# Designing a minibinder for a Nocardioides hydrolase

A tryptophan on a surface helix offers a binder a broad aromatic ring, with small alanines on one side and polar and charged side chains on the other. It belongs to our target, an SGNH/GDSL hydrolase family protein from Nocardioides. Every structure here, and every rise or fall in binding, comes from computation and has not been checked by measurement.

The target sequence: MRIVLVGDSHLERLGVKGEQVGVAAGALVVNAARGGALAADLAAQVRSQSITPDDVVVVSVGTNDAAPAAATPREAFRTHLAAVVDLVRARRWVYLAPPGVVPGAPGAQGRTNAAISWYSQTAEQVFVARRGAVVDTRDLLEDLGDDAFEDDGLHLTERAYDVLLPPLVTASS

The starting minibinder: MDRDTRRRQYRRLFRDVRRENGIPADAAPNPGQIGLLRDFFREVGFDPDSPEARARLAFFEEEAAR

Backbone model:
Amino acid sequence: MRIVLVGDSHLERLGVKGEQVGVAAGALVVNAARGGALAADLAAQVRSQSITPDDVVVVSVGTNDAAPAAATPREAFRTHLAAVVDLVRARRWVYLAPPGVVPGAPGAQGRTNAAISWYSQTAEQVFVARRGAVVDTRDLLEDLGDDAFEDDGLHLTERAYDVLLPPLVTASS
Amino acid sequence: MDRDTRRRQYRRLFRDVRRENGIPADAAPNPGQIGLLRDFFREVGFDPDSPEARARLAFFEEEAAR
């Protein structure tokens, strides 16, 4: 069994903690996620990994689609996600919901938490409709507040990832 | 999606929209704030009269009427 990570920087930056997820879940972890990825980029990432029904696929997108520079139309965002979950037959889909941003922080780059919530709940609808699991990152990180984020107000701290690991292992097992 | 999950998502969106418009987290919601959620839908290119938007507006109206 493999756990295949696709999407954006929130999974790319999981780094060596991906191996901890793999050990805990009894799986090999492959990280195809790339910083800046949009929902439109997921199909290429998924195709590159030769997904089989023995693979769990973990997805993180929406943060970059919500950025003013991208402003992906919501129905296009939904369509890209629906296409990805129909592209291959995975053992399980897991959506790692975006953590949000620190409003006004340099790395937020005009993103708002309302916009991120809008994209996130759209993605949740797609994955839940295909019996996927959702890791509700904003709820899980609530007690850390702004301390969940690096100084840029966008990327997660190591401490935030430590909070996310057990739920991620559970969703991926 | 179950009812509790929908309510959580709708509350989060509404909270985020209110906070972005300078409404304190502890302030009681009121019906005058429905326009903020409609403005948000227009800003993100989403039809505020669509069934999905109406479901969220109706949830907000219900919450604000308490």

The binder has 66 residues, so any higher residue number belongs to the target. Its first helix runs along the target from Glu124 to Thr112, while Leu13, Phe40, Phe41, Val44 and Phe46 gather around the tryptophan, Trp118. Each mutant is made from the current lead and compared with it, beginning with the starting design.

## The charged rim

Do R15Y and E52Y together affect binding? They seem to: predicted binding weakens.

The binder's Arg15 sits near the target's Arg138, so removing its charge might relieve some repulsion. But Glu52, on the third helix, forms salt bridges with Arg74 and Arg78 and a hydrogen bond to Gln125, and tyrosine cannot replace that charge. The mutant has no reliable modelled pose, so the lost pairing is only a plausible cause.

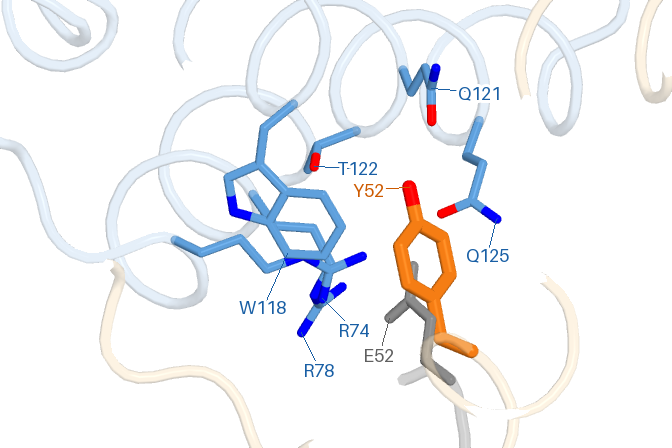
E52Y near the target's Arg74, Arg78 and Gln125, with the old side chain gray, the new one orange and target residues blue. Dashes in these pictures mark polar contacts in a single prediction; the discussion ignores those that don't recur across predictions.

Should we consider the mutant with R8K and R12Y a downgrade? Yes, a large one in predicted binding.

On the first helix, Arg8 pairs with the target's Glu124 and Asp136, while Arg12 pairs with Asp136 and rests against Arg138. Lysine keeps the charge but lacks arginine's broad hydrogen-bonding head, and tyrosine is neutral. No convincing complex emerges, perhaps because the hold on this acidic patch loosens.

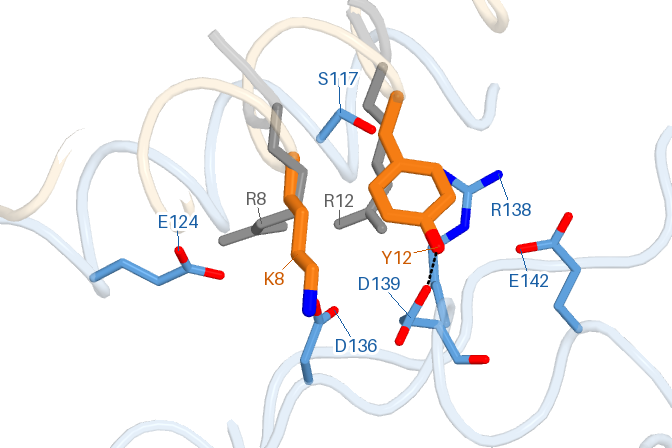
R8K and R12Y beside the target's Glu124, Asp136 and Arg138.

Would D16E with E52L be a step backward? Yes, computed binding worsens.

Asp16 lies against the target's Asn113 and Ala114, hydrogen-bonds to Ser117 and pairs with Arg138. Glutamate's extra carbon may push the charge out of register, while leucine at 52 offers Arg74 and Arg78 no charge at all. With the pose uncertain, either mutation could be responsible.

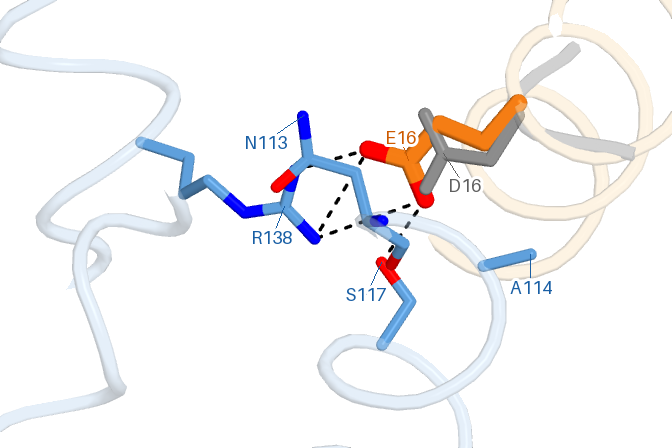
D16E among the target's Asn113, Ala114, Ser117 and Arg138.

## Along the tryptophan's helix

Should we prioritize Q9F with R56H when choosing binders to make? Yes, predicted binding rises.

Gln9, on the first helix, touches the target's Gln121 and hydrogen-bonds to Glu124. Phenylalanine gives up that bond and lays its ring against both residues, whose side chains have carbon stretches it can cover. On the third helix, Arg56 contacts Trp118 and Gln121 but brings a positive charge close to Arg74. Histidine only grazes Trp118 and Gln121 here, and that repulsion is gone. The binder's Arg12 also settles against Ser117. Better packing, less repulsion or both may explain the gain, and this mutant becomes the current lead.

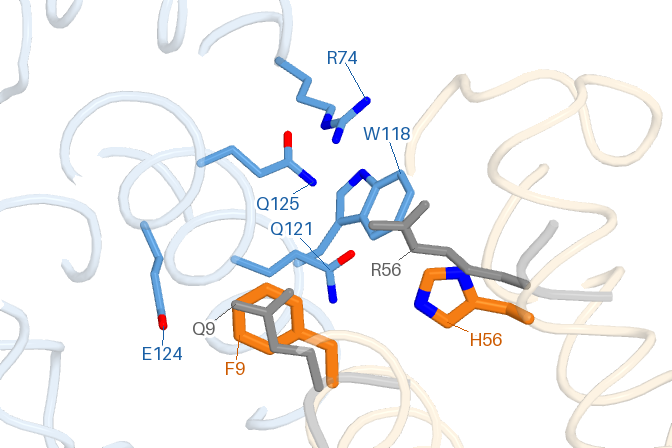
Q9F and R56H with the target's Arg74, Trp118, Gln121 and Glu124.

What would you anticipate from D16V with E20V? The prediction is a steep decline.

Glu20, further along the first helix from Asp16, touches Thr112 and Ala114 and hydrogen-bonds to the backbone of Asn113 and Ala114. The target's helix begins here, where exposed backbone amides typically welcome a carboxylate. Valine side chains can supply neither these bonds nor the pairing of Asp16 with Arg138, which may be why no dependable pose is found.

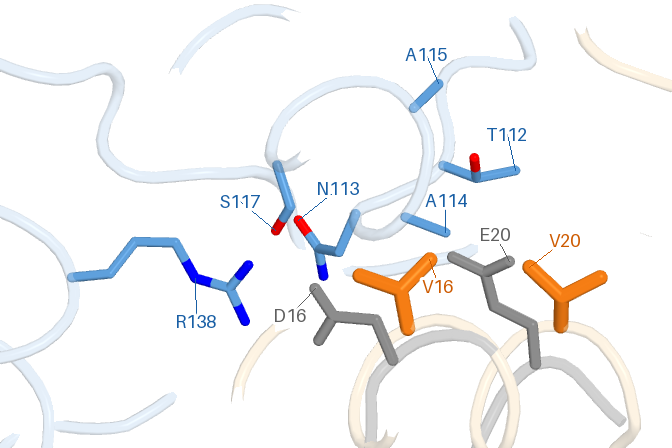
D16V and E20V laid onto the earlier design's pose, near the target's Thr112, Asn113, Ala114 and Arg138.

Imagine a mutant that differs from the current lead only by L13H, D16V and H56T: how would its affinity compare? It is predicted to be far lower.

Leu13 nestles against the target's Ala114 and Trp118, a nonpolar spot likely to suit histidine less well. Valine again removes the polar contacts of Asp16, while threonine replaces a histidine that makes only light contact. The model cannot place this binder with confidence, and the mutations' effects cannot be separated.

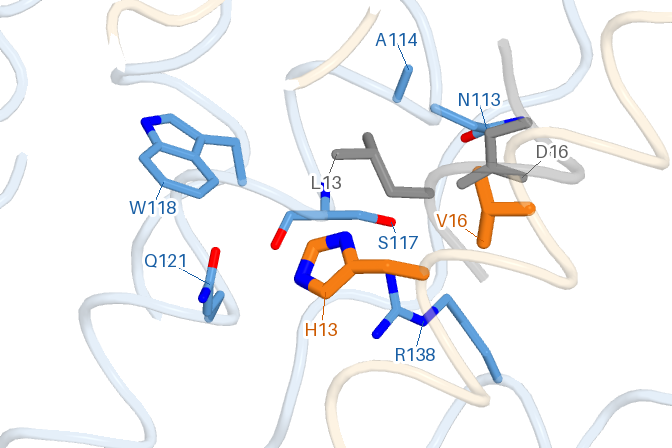
L13H and D16V beside the target's Ala114, Ser117, Trp118 and Arg138.

Does combining V17G with E52D change binding? It seems to: modelled binding weakens sharply.

Val17 just brushes the target's Ala114, but glycine could destabilize the first helix. In the current lead, Glu52 pairs with Arg74 and leans on Trp118, and the shorter aspartate may fail to reach them. Both explanations are tentative, since the mutant's position is unresolved.

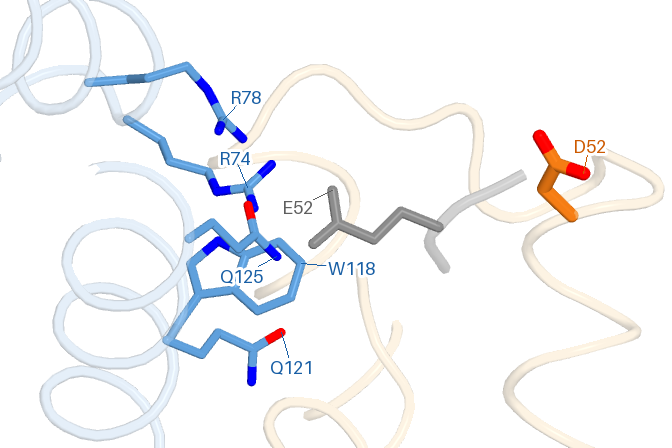
E52D laid onto the earlier design's pose, near the target's Arg74, Arg78 and Trp118.

## The aromatic patch and the start of the target helix

Does the mutant with F40I and P48L count as a downgrade? Yes, the predicted loss is large.

Phe40, on the second helix, spans the target's Ala114, Ala115 and Trp118, whereas isoleucine reaches only Ala114. Loop position 48 has no lasting target contact with either side chain, though losing proline could alter the loop. The first helix changes partners too: Arg8 and Phe9 lose Glu124 and Arg12 loses Ser117, while Phe9 gains Ser117, Arg15 pairs with Glu142 and Arg19 touches Pro103. These new contacts apparently cannot make up for the lost ones.

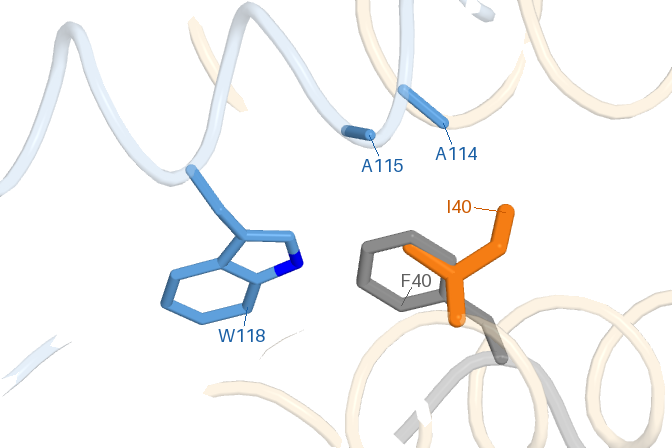
F40I beside the target's Ala114, Ala115 and Trp118.

Would E20Y with F40L set the binder back? Yes, computed binding worsens greatly.

Tyrosine puts a bulky neutral ring where Glu20 meets the backbone of Asn113 and Ala114. Leucine remains hydrophobic but lacks the flat face that Phe40 presents to the alanines and Trp118. No trustworthy pose results, and either loss could contribute.

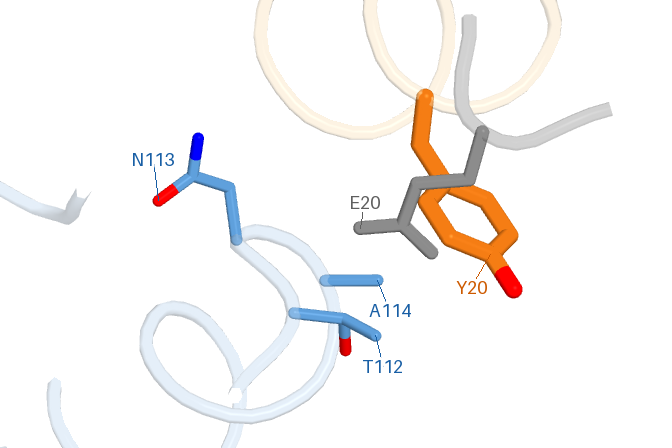
E20Y near the target's Thr112, Asn113 and Ala114.

Does L13D with H56W deserve priority? No, predicted binding falls a long way.

Aspartate places a charge where Leu13 covers Ala114 and Trp118, and burying an unpaired charge is usually costly. Tryptophan at 56 could add contact with Trp118 and Gln121, but could also crowd them. Without a settled pose, we cannot tell which it does.

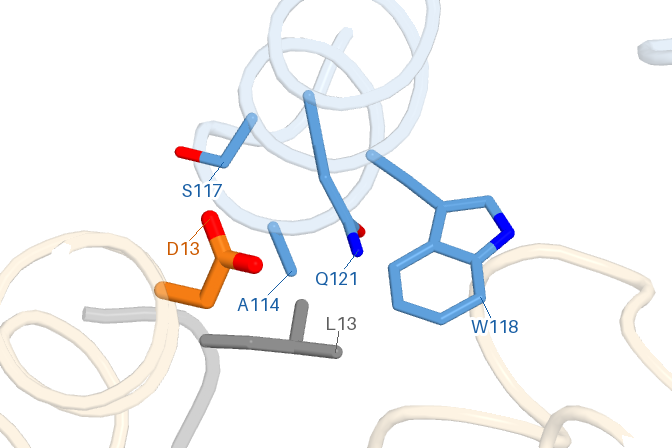
L13D facing the target's Ala114, Ser117, Trp118 and Gln121.

If you tried E20K with F41K, what would you expect? A severe decline is predicted.

Lysine at 20 reverses the charge facing the target's backbone amides. Lysine at 41 replaces a second-helix ring that rests on Trp118, and may disturb the binder's own hydrophobic packing too. Both seem poor chemical matches, though there is no credible complex to inspect.

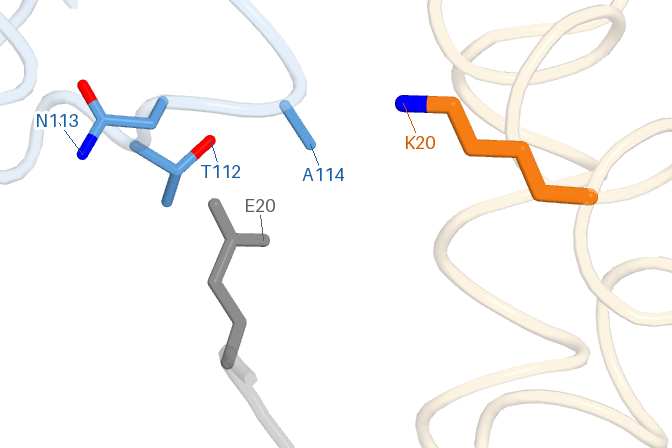
E20K laid onto the earlier design's pose, beside the target's Thr112, Asn113 and Ala114.

## The edges of the interface

Suppose only M1L and E20D distinguish a mutant from the current lead: how does its affinity compare? It is predicted to be higher.

At the binder's amino terminus, leucine rests on Gln125 as methionine does. Asp20 keeps the hydrogen bonds to the backbone of Asn113 and Ala114, and lies against Thr112 and Asn113 instead of Thr112 and Ala114. Its shorter side chain may cap the target helix with less flexibility to lose. The binder's Arg19 also gains contact with Pro103 and a salt bridge to Asp146. Neither mutation can take sole credit, and both pass into the current lead.

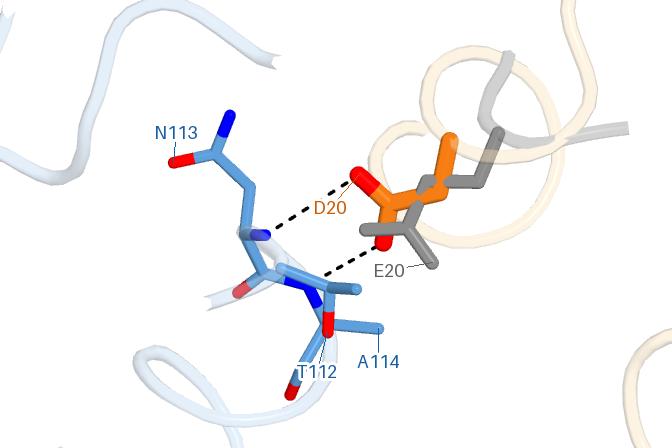
E20D with the target's Thr112, Asn113 and Ala114.

Does restoring the original residues through L1M, F9Q and H56R matter? It seems to: predicted binding drops steeply.

Met1 only skims Gln125. Gln9 hydrogen-bonds to Glu124 and, through backbone, to Gln121, but the ring's packing on Glu124 is lost. In the current lead's model, His56 contacts Trp118 and hydrogen-bonds to Gln121; arginine does the same while bringing its charge back near Arg74. Elsewhere, Arg12 leaves Ser117, Glu52 leaves Trp118 and Asp20 loses its bond to the Asn113 backbone. This supports Leu1, Phe9 and His56 as a group, and shows that new hydrogen bonds need not mean a better design.

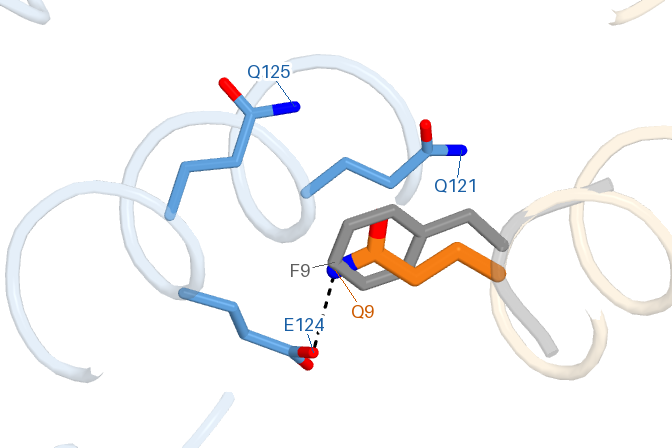
F9Q beside the target's Gln121, Glu124 and Gln125.

Is the mutant with R19A, N30T and E61A a downgrade? No, it is a predicted upgrade.

Alanine at 19 gives up the contacts with Pro103 and Asp146. Position 30, in a loop, and position 61, on the third helix, have no persistent target contact before or after. Glu52 gains a hydrogen bond to Gln125, while Asp20 loses the one to the Asn113 backbone. These contacts do not readily explain the gain; alanine's preference for helices might contribute. All three mutations join the current lead.

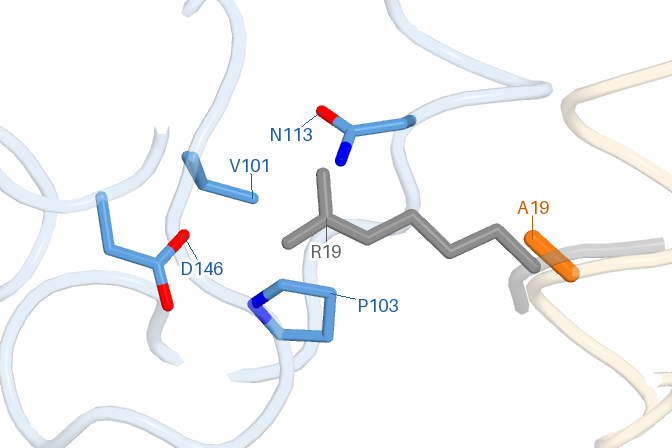
R19A near the target's Pro103, Asn113 and Asp146.

## Across the central face

Would R8Y with F40Y be a step backward? Yes, a long one for computed binding.

Tyr8 cannot form the salt bridges that Arg8 makes with Glu124 and Asp136. Tyr40 keeps a ring but adds a hydroxyl near Ala114, Ala115 and Trp118, where it may lack room or a partner. The pose is too uncertain to distinguish these effects.

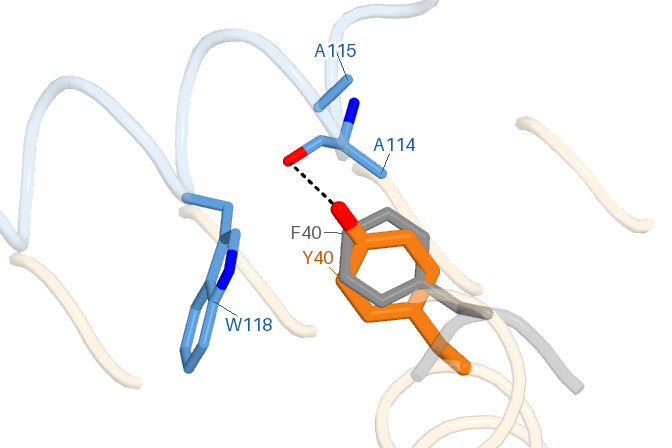
F40Y beside the target's Ala114, Ala115 and Trp118.

Should we put R8L, L13A and E52Q together high on our list? No, predicted binding falls heavily.

Leucine removes the charge facing Glu124 and Asp136, and alanine shrinks the cover over Ala114 and Trp118. Glutamine could still hydrogen-bond to Gln125 but cannot form a salt bridge with Arg74. No clear binding mode emerges, possibly because several parts of the interface weaken at once.

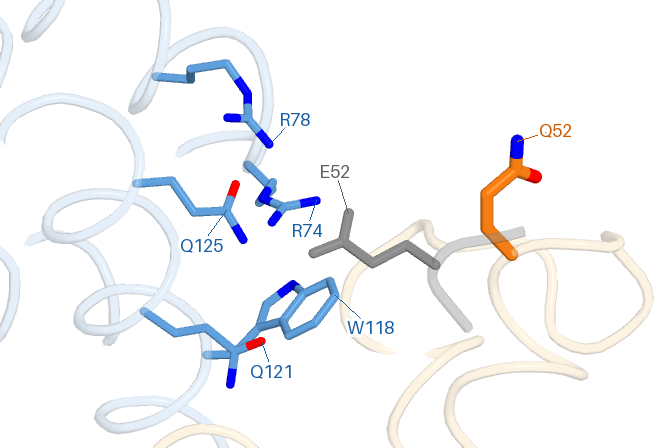
E52Q laid onto the earlier design's pose, near the target's Arg74, Trp118 and Gln125.

What outcome would you anticipate for F9Y, D16E and V17A? A large decline in modelled binding.

Phe9 now lies across Gln121, Glu124 and Gln125, where tyrosine would have to fit an extra hydroxyl. Val17 has little target contact to lose. Glutamate at 16 again lengthens a side chain fitted between Ser117 and Arg138. It is a reasonable suspect, but it is never tested alone, and this mutant has no reliable pose.

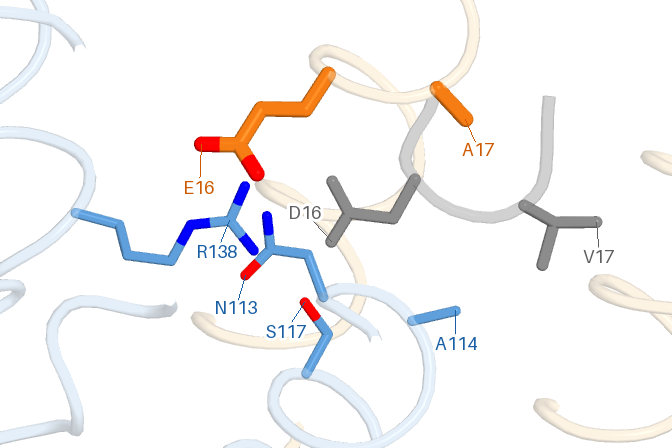
D16E and V17A laid onto the earlier design's pose, beside the target's Asn113, Ala114, Ser117 and Arg138.

## What the target wants

The best design carries M1L, Q9F, R19A, E20D, N30T, R56H and E61A. Its interface is modelled with confidence, and it is predicted to bind far better than the starting design.

Its sequence: LDRDTRRRFYRRLFRDVRADNGIPADAAPTPGQIGLLRDFFREVGFDPDSPEARAHLAFFAEEAAR

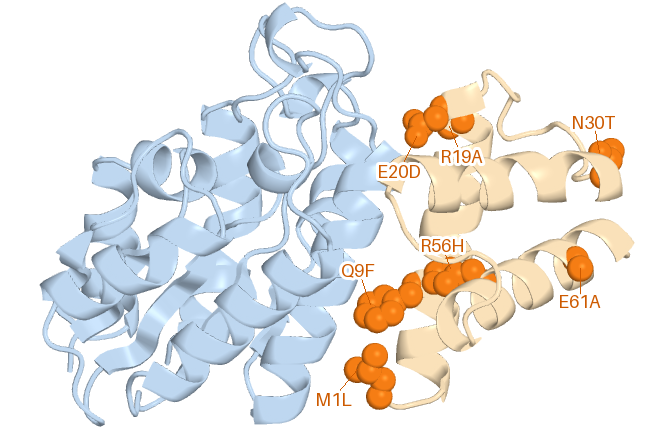
The final complex, with the target pale blue, the binder pale orange and side chains that differ from the start as orange spheres.

The predictions favor hydrophobic cover for the target's Trp118 and neighbouring alanines, supplied by Leu13, Phe40, Phe41, Val44 and Phe46. Around this patch they favor matched charges of the right length: Arg8 and Arg12 for Glu124 and Asp136, Asp16 for Ser117 and Arg138, and Glu52 for Arg74. Position 20 suits a carboxylate facing the backbone at the start of the target helix, with aspartate in the best design. Further along, Leu1 against Gln125 and Val128, Phe9 against Gln121, Glu124 and Gln125, and His56 beside Gln121 are favored as a set.

Because mutations always come in groups here, advice on any single position is an inference. The predictions argue against charges in the hydrophobic patch, replacing Phe40, removing the paired charges around it, and changing the reach of Asp16 or Glu52. A peripheral salt bridge such as that of Arg19 appears dispensable when the central contacts hold.